Mutating a minibinder against a bacterial thioredoxin

The target was a bacterial thioredoxin, a small protein involved in thiol-disulfide exchange. Its site spanned a helix and neighboring loops, and the binder was an 83-residue helical miniprotein.

Target sequence: MAQRINKDNFEEKVLKSPLPVLVDFYSDSCIPCKQLSPVLGDIEDEREDTLSVYKVNVNYDMELAEKYDVMGVPALRLFVQGEVKAERAGAAGKADIEAWIDENLK

Starting binder sequence: GLSLREFAKYLPAEFLKDPKAFYLKMKRRIKELEKENPEEAEEVRRKFYSFMLNYGHTKDKEVVREKAREFRDELEEIFRKYQ

Folding the sequences together gives this model.
């Protein structure tokens, strides 16, 4: 399962990460977010040496959602060397997300 | 351009037309309001992000139109509170 993070450890876990980081913005009442969570867990497990995966609960971290212009959940952000490399909105299947990750990490 | 109070009157149409452009226009106007009335701006900001996070990706036009109108009405109530 992807670890939940917040504003207190976002810099350490995401911005200062030596690996690319996939961040999932979600909310407690979001059914598509619940469906996405196990997909991201599988991706994390398969790529543990090359990609970190975290999630942010927008109900408790609206400032982070605002900073990264999250316009709805679920929302994915791919960070590389502390900067957003790519973003996508909405839920998708594992293959679509993996293709998106691979395209943006080339 | 229009103040936040004037822009909010067009909120349902603006959101339906271009949600990303609407988001940026609202964000800018909330920052402008914050300079004049930080407490009012914070109430508006919370309603705005709640709306966007719940309905920003909703595809059902009937639901979106209804929720955008509800959001506009909530903002107008905030505006009256601070008049």

All structures and outcomes here were computed, and none was measured. The target offered nonpolar surface at V58, M62, A65, the stretch from V70 to P74, and A89, alongside acidic E63, E66 and D69. At the start, the binder's second helix placed K20, Y23 and K27 at target D69 and M71. Its third helix contributed R45, Y49, M52 and L53, and the following loop supplied H57. Each step mutated the baseline, meaning the best design so far. All mutations were in the binder.

Step 1 was K20->R. The variant was predicted to associate with the target about as readily as the baseline. Both side chains lay against target M71, so swapping one long, positive residue for another changed little. K20 stayed.

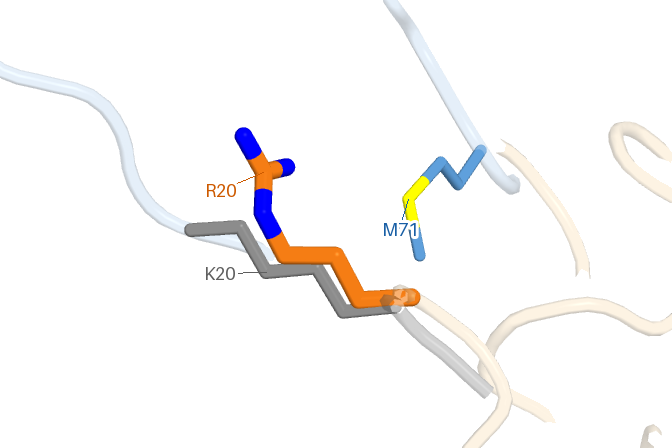
K20->R beside target M71, with the old side chain gray, the new one orange and target residues blue. Dashes in these pictures mark polar contacts in a single prediction; a bond that most other predictions lack is treated as absent in the text.

Step 2 was H57->L, and the predicted consequence was much stronger binding. Histidine had rested on target G72 and A89, and leucine kept both while adding V73. A nonpolar side chain probably suited this patch better than the polar imidazole ring. The variant became the baseline.

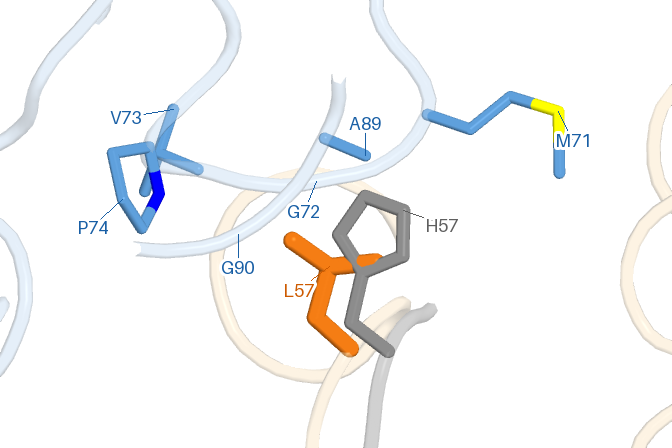
H57->L with target G72, V73 and A89.

Step 3 combined L53->E and L57->R, and with them the modelled binder appeared to bind far less tightly. No reliable bound arrangement emerged. L53 had been contacting target V58, A65 and V70, and L57 had covered G72, V73 and A89. Charges are costly to bury against such residues, although neither mutation could be blamed individually. Both leucines stayed.

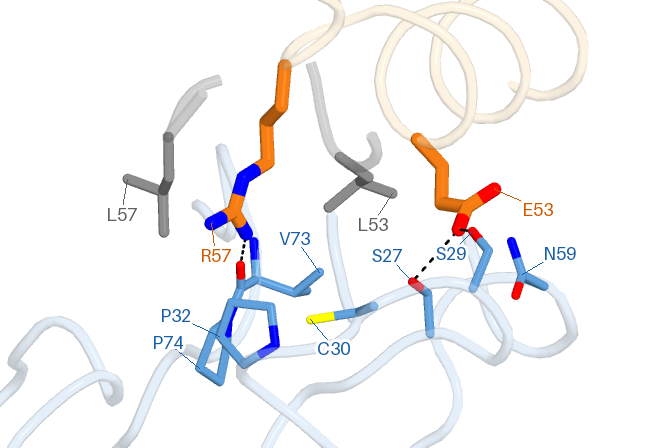
L53->E and L57->R, with target residues including S29, N59, V73 and P74.

In step 4, L53->F was predicted to strengthen binding greatly. Phenylalanine kept leucine's contacts with target V58, A65 and V70 and also reached M62, while binder K27 gained a hydrogen bond to the backbone of target E66. The larger ring probably filled this hydrophobic space more completely. F53 was carried forward.

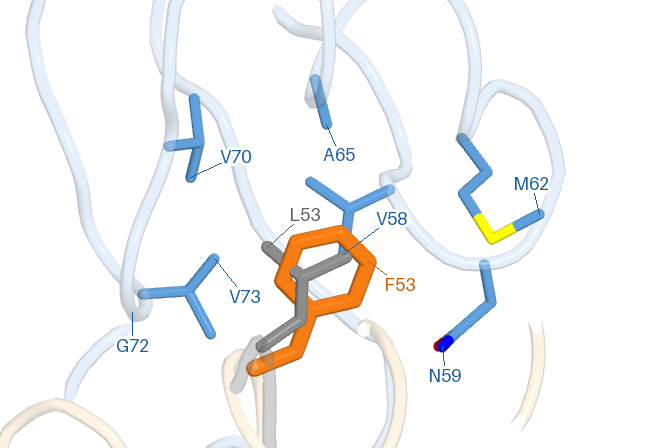
L53->F among target V58, M62, A65 and V70.

Step 5 paired L24->F with Q83->N, a variant expected to bind more tightly than the baseline. L24 had made no lasting contact, whereas F24 lay against target D69 and M71. Position 83, at the binder's C-terminus, had no stable contact in either form. The new ring was the likelier cause, though it was not tested alone. Both mutations entered the baseline.

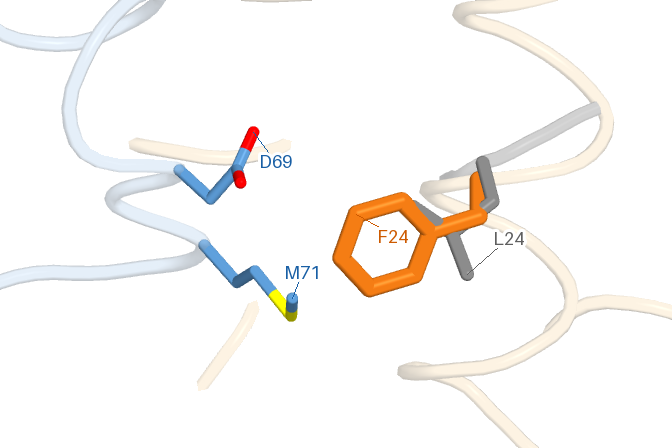
L24->F beside target D69 and M71.

Step 6 examined R45->F, and the computed result was rough parity with the baseline. Arginine had leaned on target M62 and formed a salt bridge with E66. Phenylalanine gave up the bridge but lay across M62, E63 and E66, and binder K27 also settled against E66. The extra packing may have offset the lost charge pair. R45 stayed.

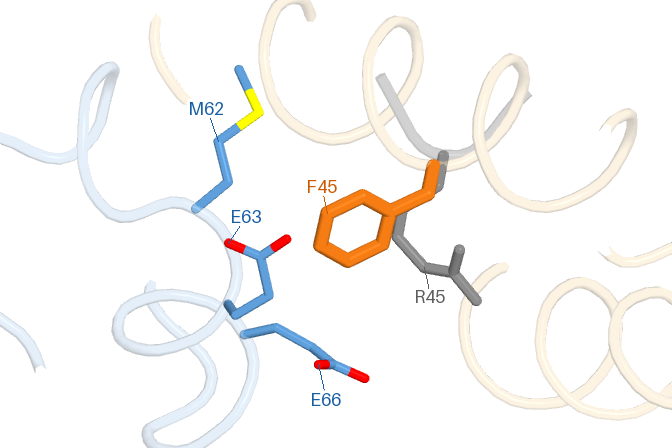
R45->F with target M62, E63 and E66.

Step 7 was K27->S. The variant was predicted to associate far less readily than the baseline and could not be placed on the target with confidence. Lysine, in the second helix, had formed a salt bridge with target D69 and a hydrogen bond to the E66 backbone. Serine, short and uncharged, presumably could replace neither. K27 was kept.

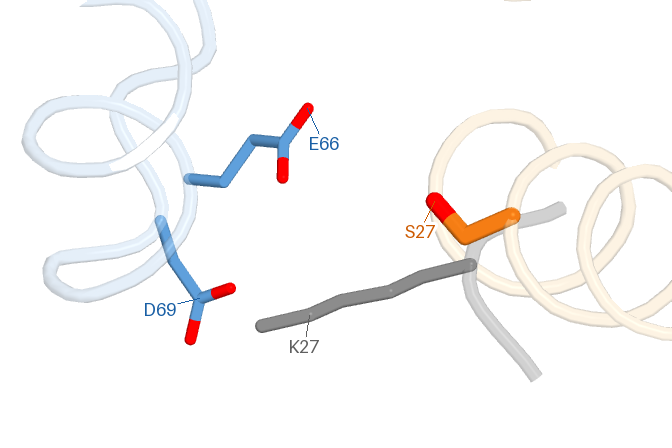
K27->S with target E66 and D69.

Step 8 combined F7->V and N54->D, and the predicted consequence was weaker binding. Position 7, in the first helix, had no persistent target contact either way. In the third helix, N54 had grazed target S29, and D54 grazed S27 and S29. Binder F53 gained a backbone-to-backbone hydrogen bond with target V73, but L57 lost A89. A shifted fit or poorer packing within the binder could have been responsible, and the mutations were not separated. Both were dropped.

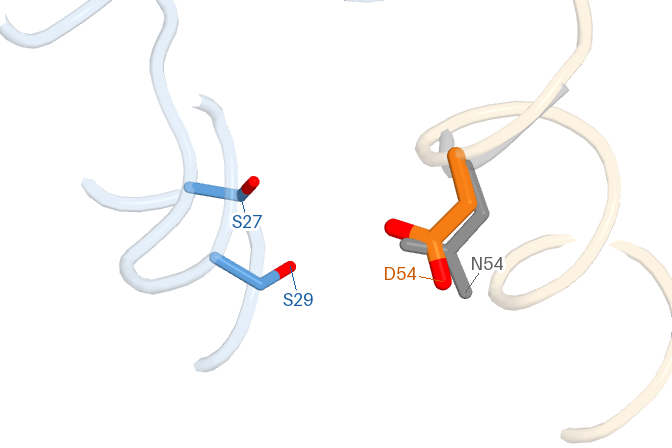
N54->D near target S27 and S29.

Step 9 paired R45->Q with F53->Y, and the modelled binder appeared to hold the target far less tightly. Q45 lost the M62 contact and the salt bridge, only brushing target E66. Y53 still met V58, A65 and V70, but brought a hydroxyl into nonpolar surroundings. Losing the bridge had been tolerated in step 6, so the likelier costs were that hydroxyl, the missing packing at position 45, or both. The baseline was unchanged.

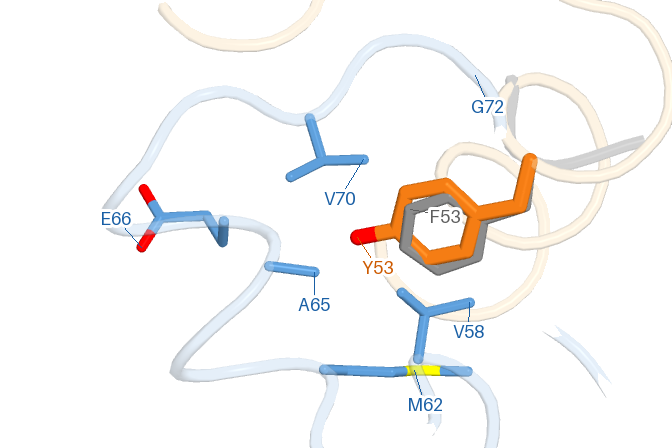
F53->Y among target V58, M62, A65 and V70.

In step 10, Y23->R was predicted to weaken binding severely, leaving no dependable model of the complex. Tyrosine had hydrogen-bonded to target D69 while lying against D69 and M71. Arginine might have complemented the aspartate's charge, but apparently could not stand in for a rigid ring carrying a hydroxyl. Y23 stayed.

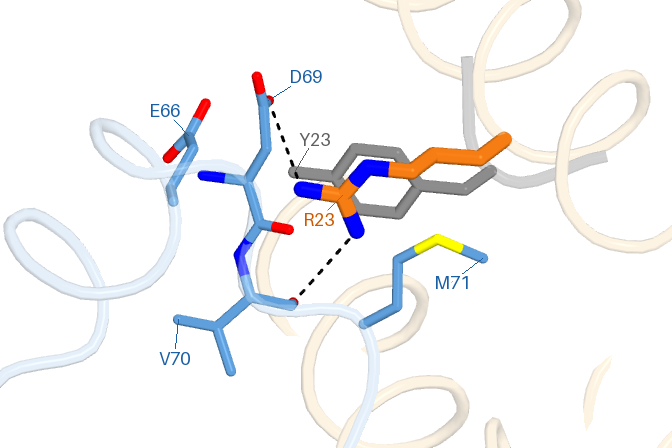
Y23->R with target E66, D69, V70 and M71.

Step 11 combined E42->Y and R46->K, a variant expected to bind about as well as the baseline. Both positions were in the third helix near target M62, which residue 42 only skimmed and residue 46 rested on, before and after. Binder Y49 gained a hydrogen bond to target E66 without evident benefit. Neither mutation was kept.

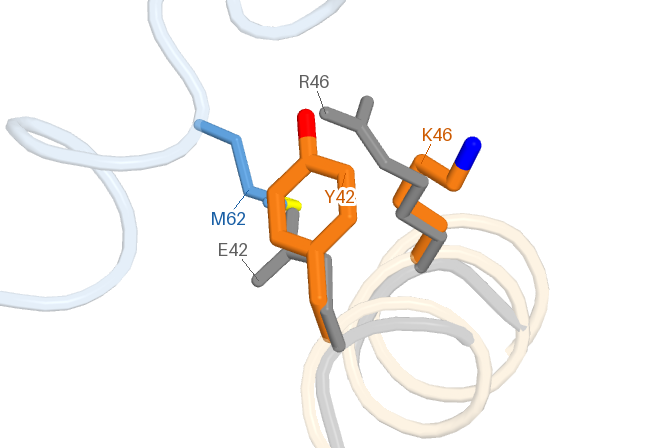
R46->K and E42->Y near target M62.

Step 12 examined Y49->K with M52->Y, and the computed result was a large loss, with no trustworthy bound position. Y49 had covered target M62 and E66, and M52 had lain against M71. Lysine removed a broad ring, while tyrosine put a bulky one where a flexible chain had fitted. Either could have disrupted the interface, and both were discarded.

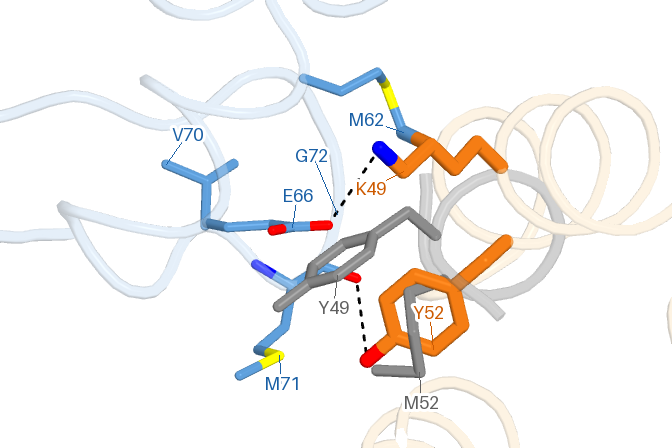
Y49->K and M52->Y with target M62, E66 and M71.

Step 13 was F24->R. The variant was predicted to associate less readily than the baseline. Phenylalanine had lain against target D69 and M71, whereas arginine found no lasting partner despite the nearby acid. This supported the idea that the ring had helped in step 5. F24 stayed.

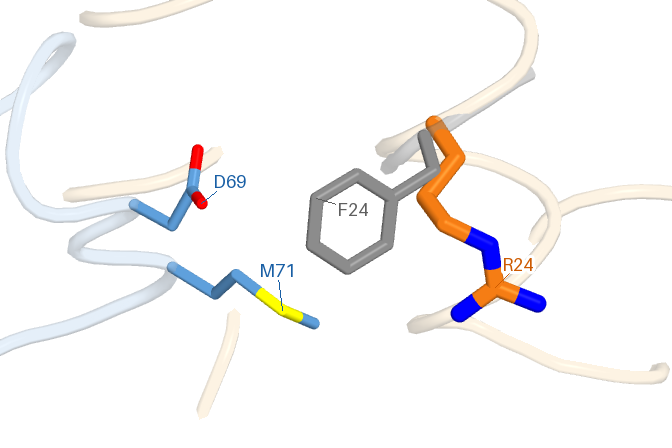
F24->R beside target D69 and M71.

Step 14 combined L11->A in the first helix with P19->R in the second, and the predicted consequence was stronger binding. Neither position had a stable target contact before or after. Binder K27 gained packing against target E66, but that had also happened in step 6 without a gain, so the contacts did not clearly explain the result. An indirect effect on the binder's helices was possible. Both mutations were carried forward.

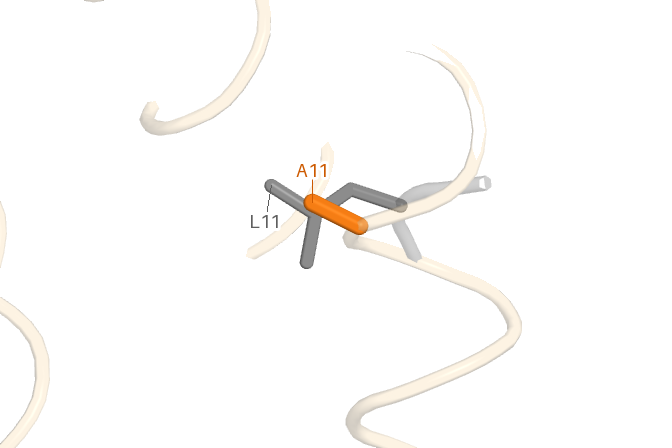
L11->A, with no target residue near enough to be drawn.

Step 15 was L57->G, with which the modelled binder appeared to bind less tightly. Leucine had covered target G72, V73 and A89, while glycine only skirted M71 and G72. Binder K27 also lost its packing on target E66. Removing the side chain probably left the patch uncovered and loosened the loop. L57 was kept.

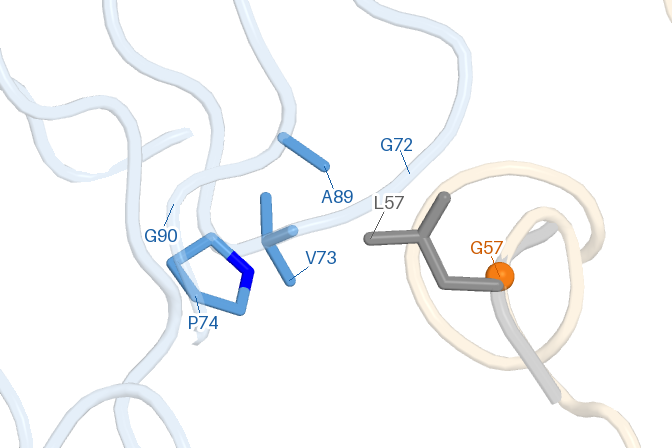
L57->G with target G72, V73 and A89.

In step 16, Y23->K was predicted to weaken binding sharply. In place of tyrosine's hydrogen bond and packing at target D69, lysine formed a salt bridge there, hydrogen-bonded to the V70 backbone and still touched M71. However, binder F24 lost D69 and M71, and K27 lost its hydrogen bond to the E66 backbone. Together with step 10, this suggested that the tyrosine seated its neighbors in a way a flexible positive chain could not. Y23 stayed.

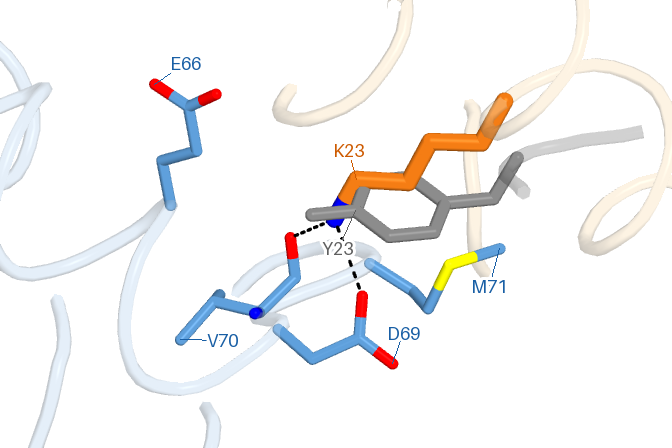
Y23->K with target E66, D69, V70 and M71.

Step 17 was R46->Q, a variant expected to bind about as well as the baseline. In this baseline arginine only brushed target M62, and glutamine sat more firmly against it. The charge at this position seemed to matter little. R46 was retained.

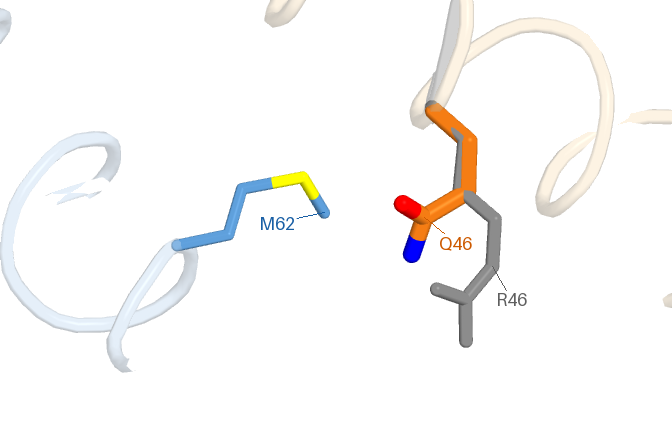
R46->Q beside target M62.

Step 18 examined L57->F, and the computed result was approximate parity. Phenylalanine covered the same target G72, V73 and A89 as leucine. The patch seemed to accept either hydrophobic side chain without rewarding extra bulk. L57 stayed.

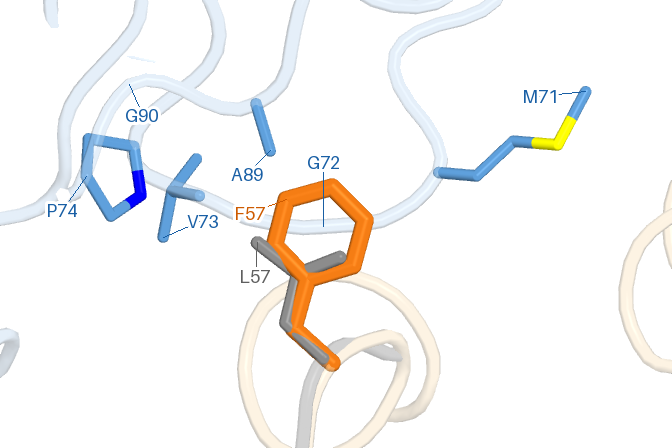
L57->F with target G72, V73 and A89.

The best design overall was the baseline from step 14, carrying L11->A, P19->R, L24->F, L53->F, H57->L and Q83->N. It was predicted to bind far better than the starting binder, with a confidently modelled interface.

Final binder sequence: GLSLREFAKYAPAEFLKDRKAFYFKMKRRIKELEKENPEEAEEVRRKFYSFMFNYGLTKDKEVVREKAREFRDELEEIFRKYN

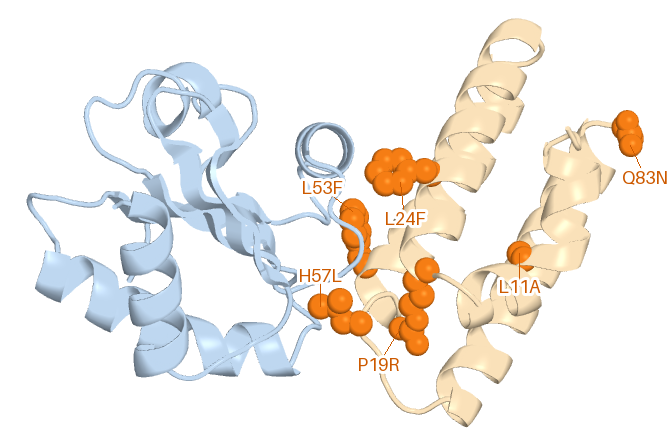
The whole final complex, with the target pale blue, the binder pale orange and side chains that differ from the start as orange spheres.

The predictions favored substantial nonpolar side chains at binder positions 53 and 57. Phenylalanine did best at 53, against target V58, M62, A65 and V70. Leucine or phenylalanine suited 57, over target G72, V73 and A89, where histidine and glycine fared worse. Around target D69 and M71, they favored tyrosine at 23 for its ring and hydroxyl, phenylalanine at 24, and a long, positive lysine at 27 reaching D69 and the E66 backbone. Binder Y49, on target M62 and E66, and M52, on target M71, were best left in place, though they were only changed together.

There was more freedom at binder position 20, which accepted lysine or arginine, at 45, which accepted arginine or phenylalanine, and at 42 and 46. The predictions argued against shortening K27, charging positions 53 and 57 together, and combining Y53 with Q45. They also argued against trading the rings at 23 and 24 for positive side chains, even with an acidic target residue close by.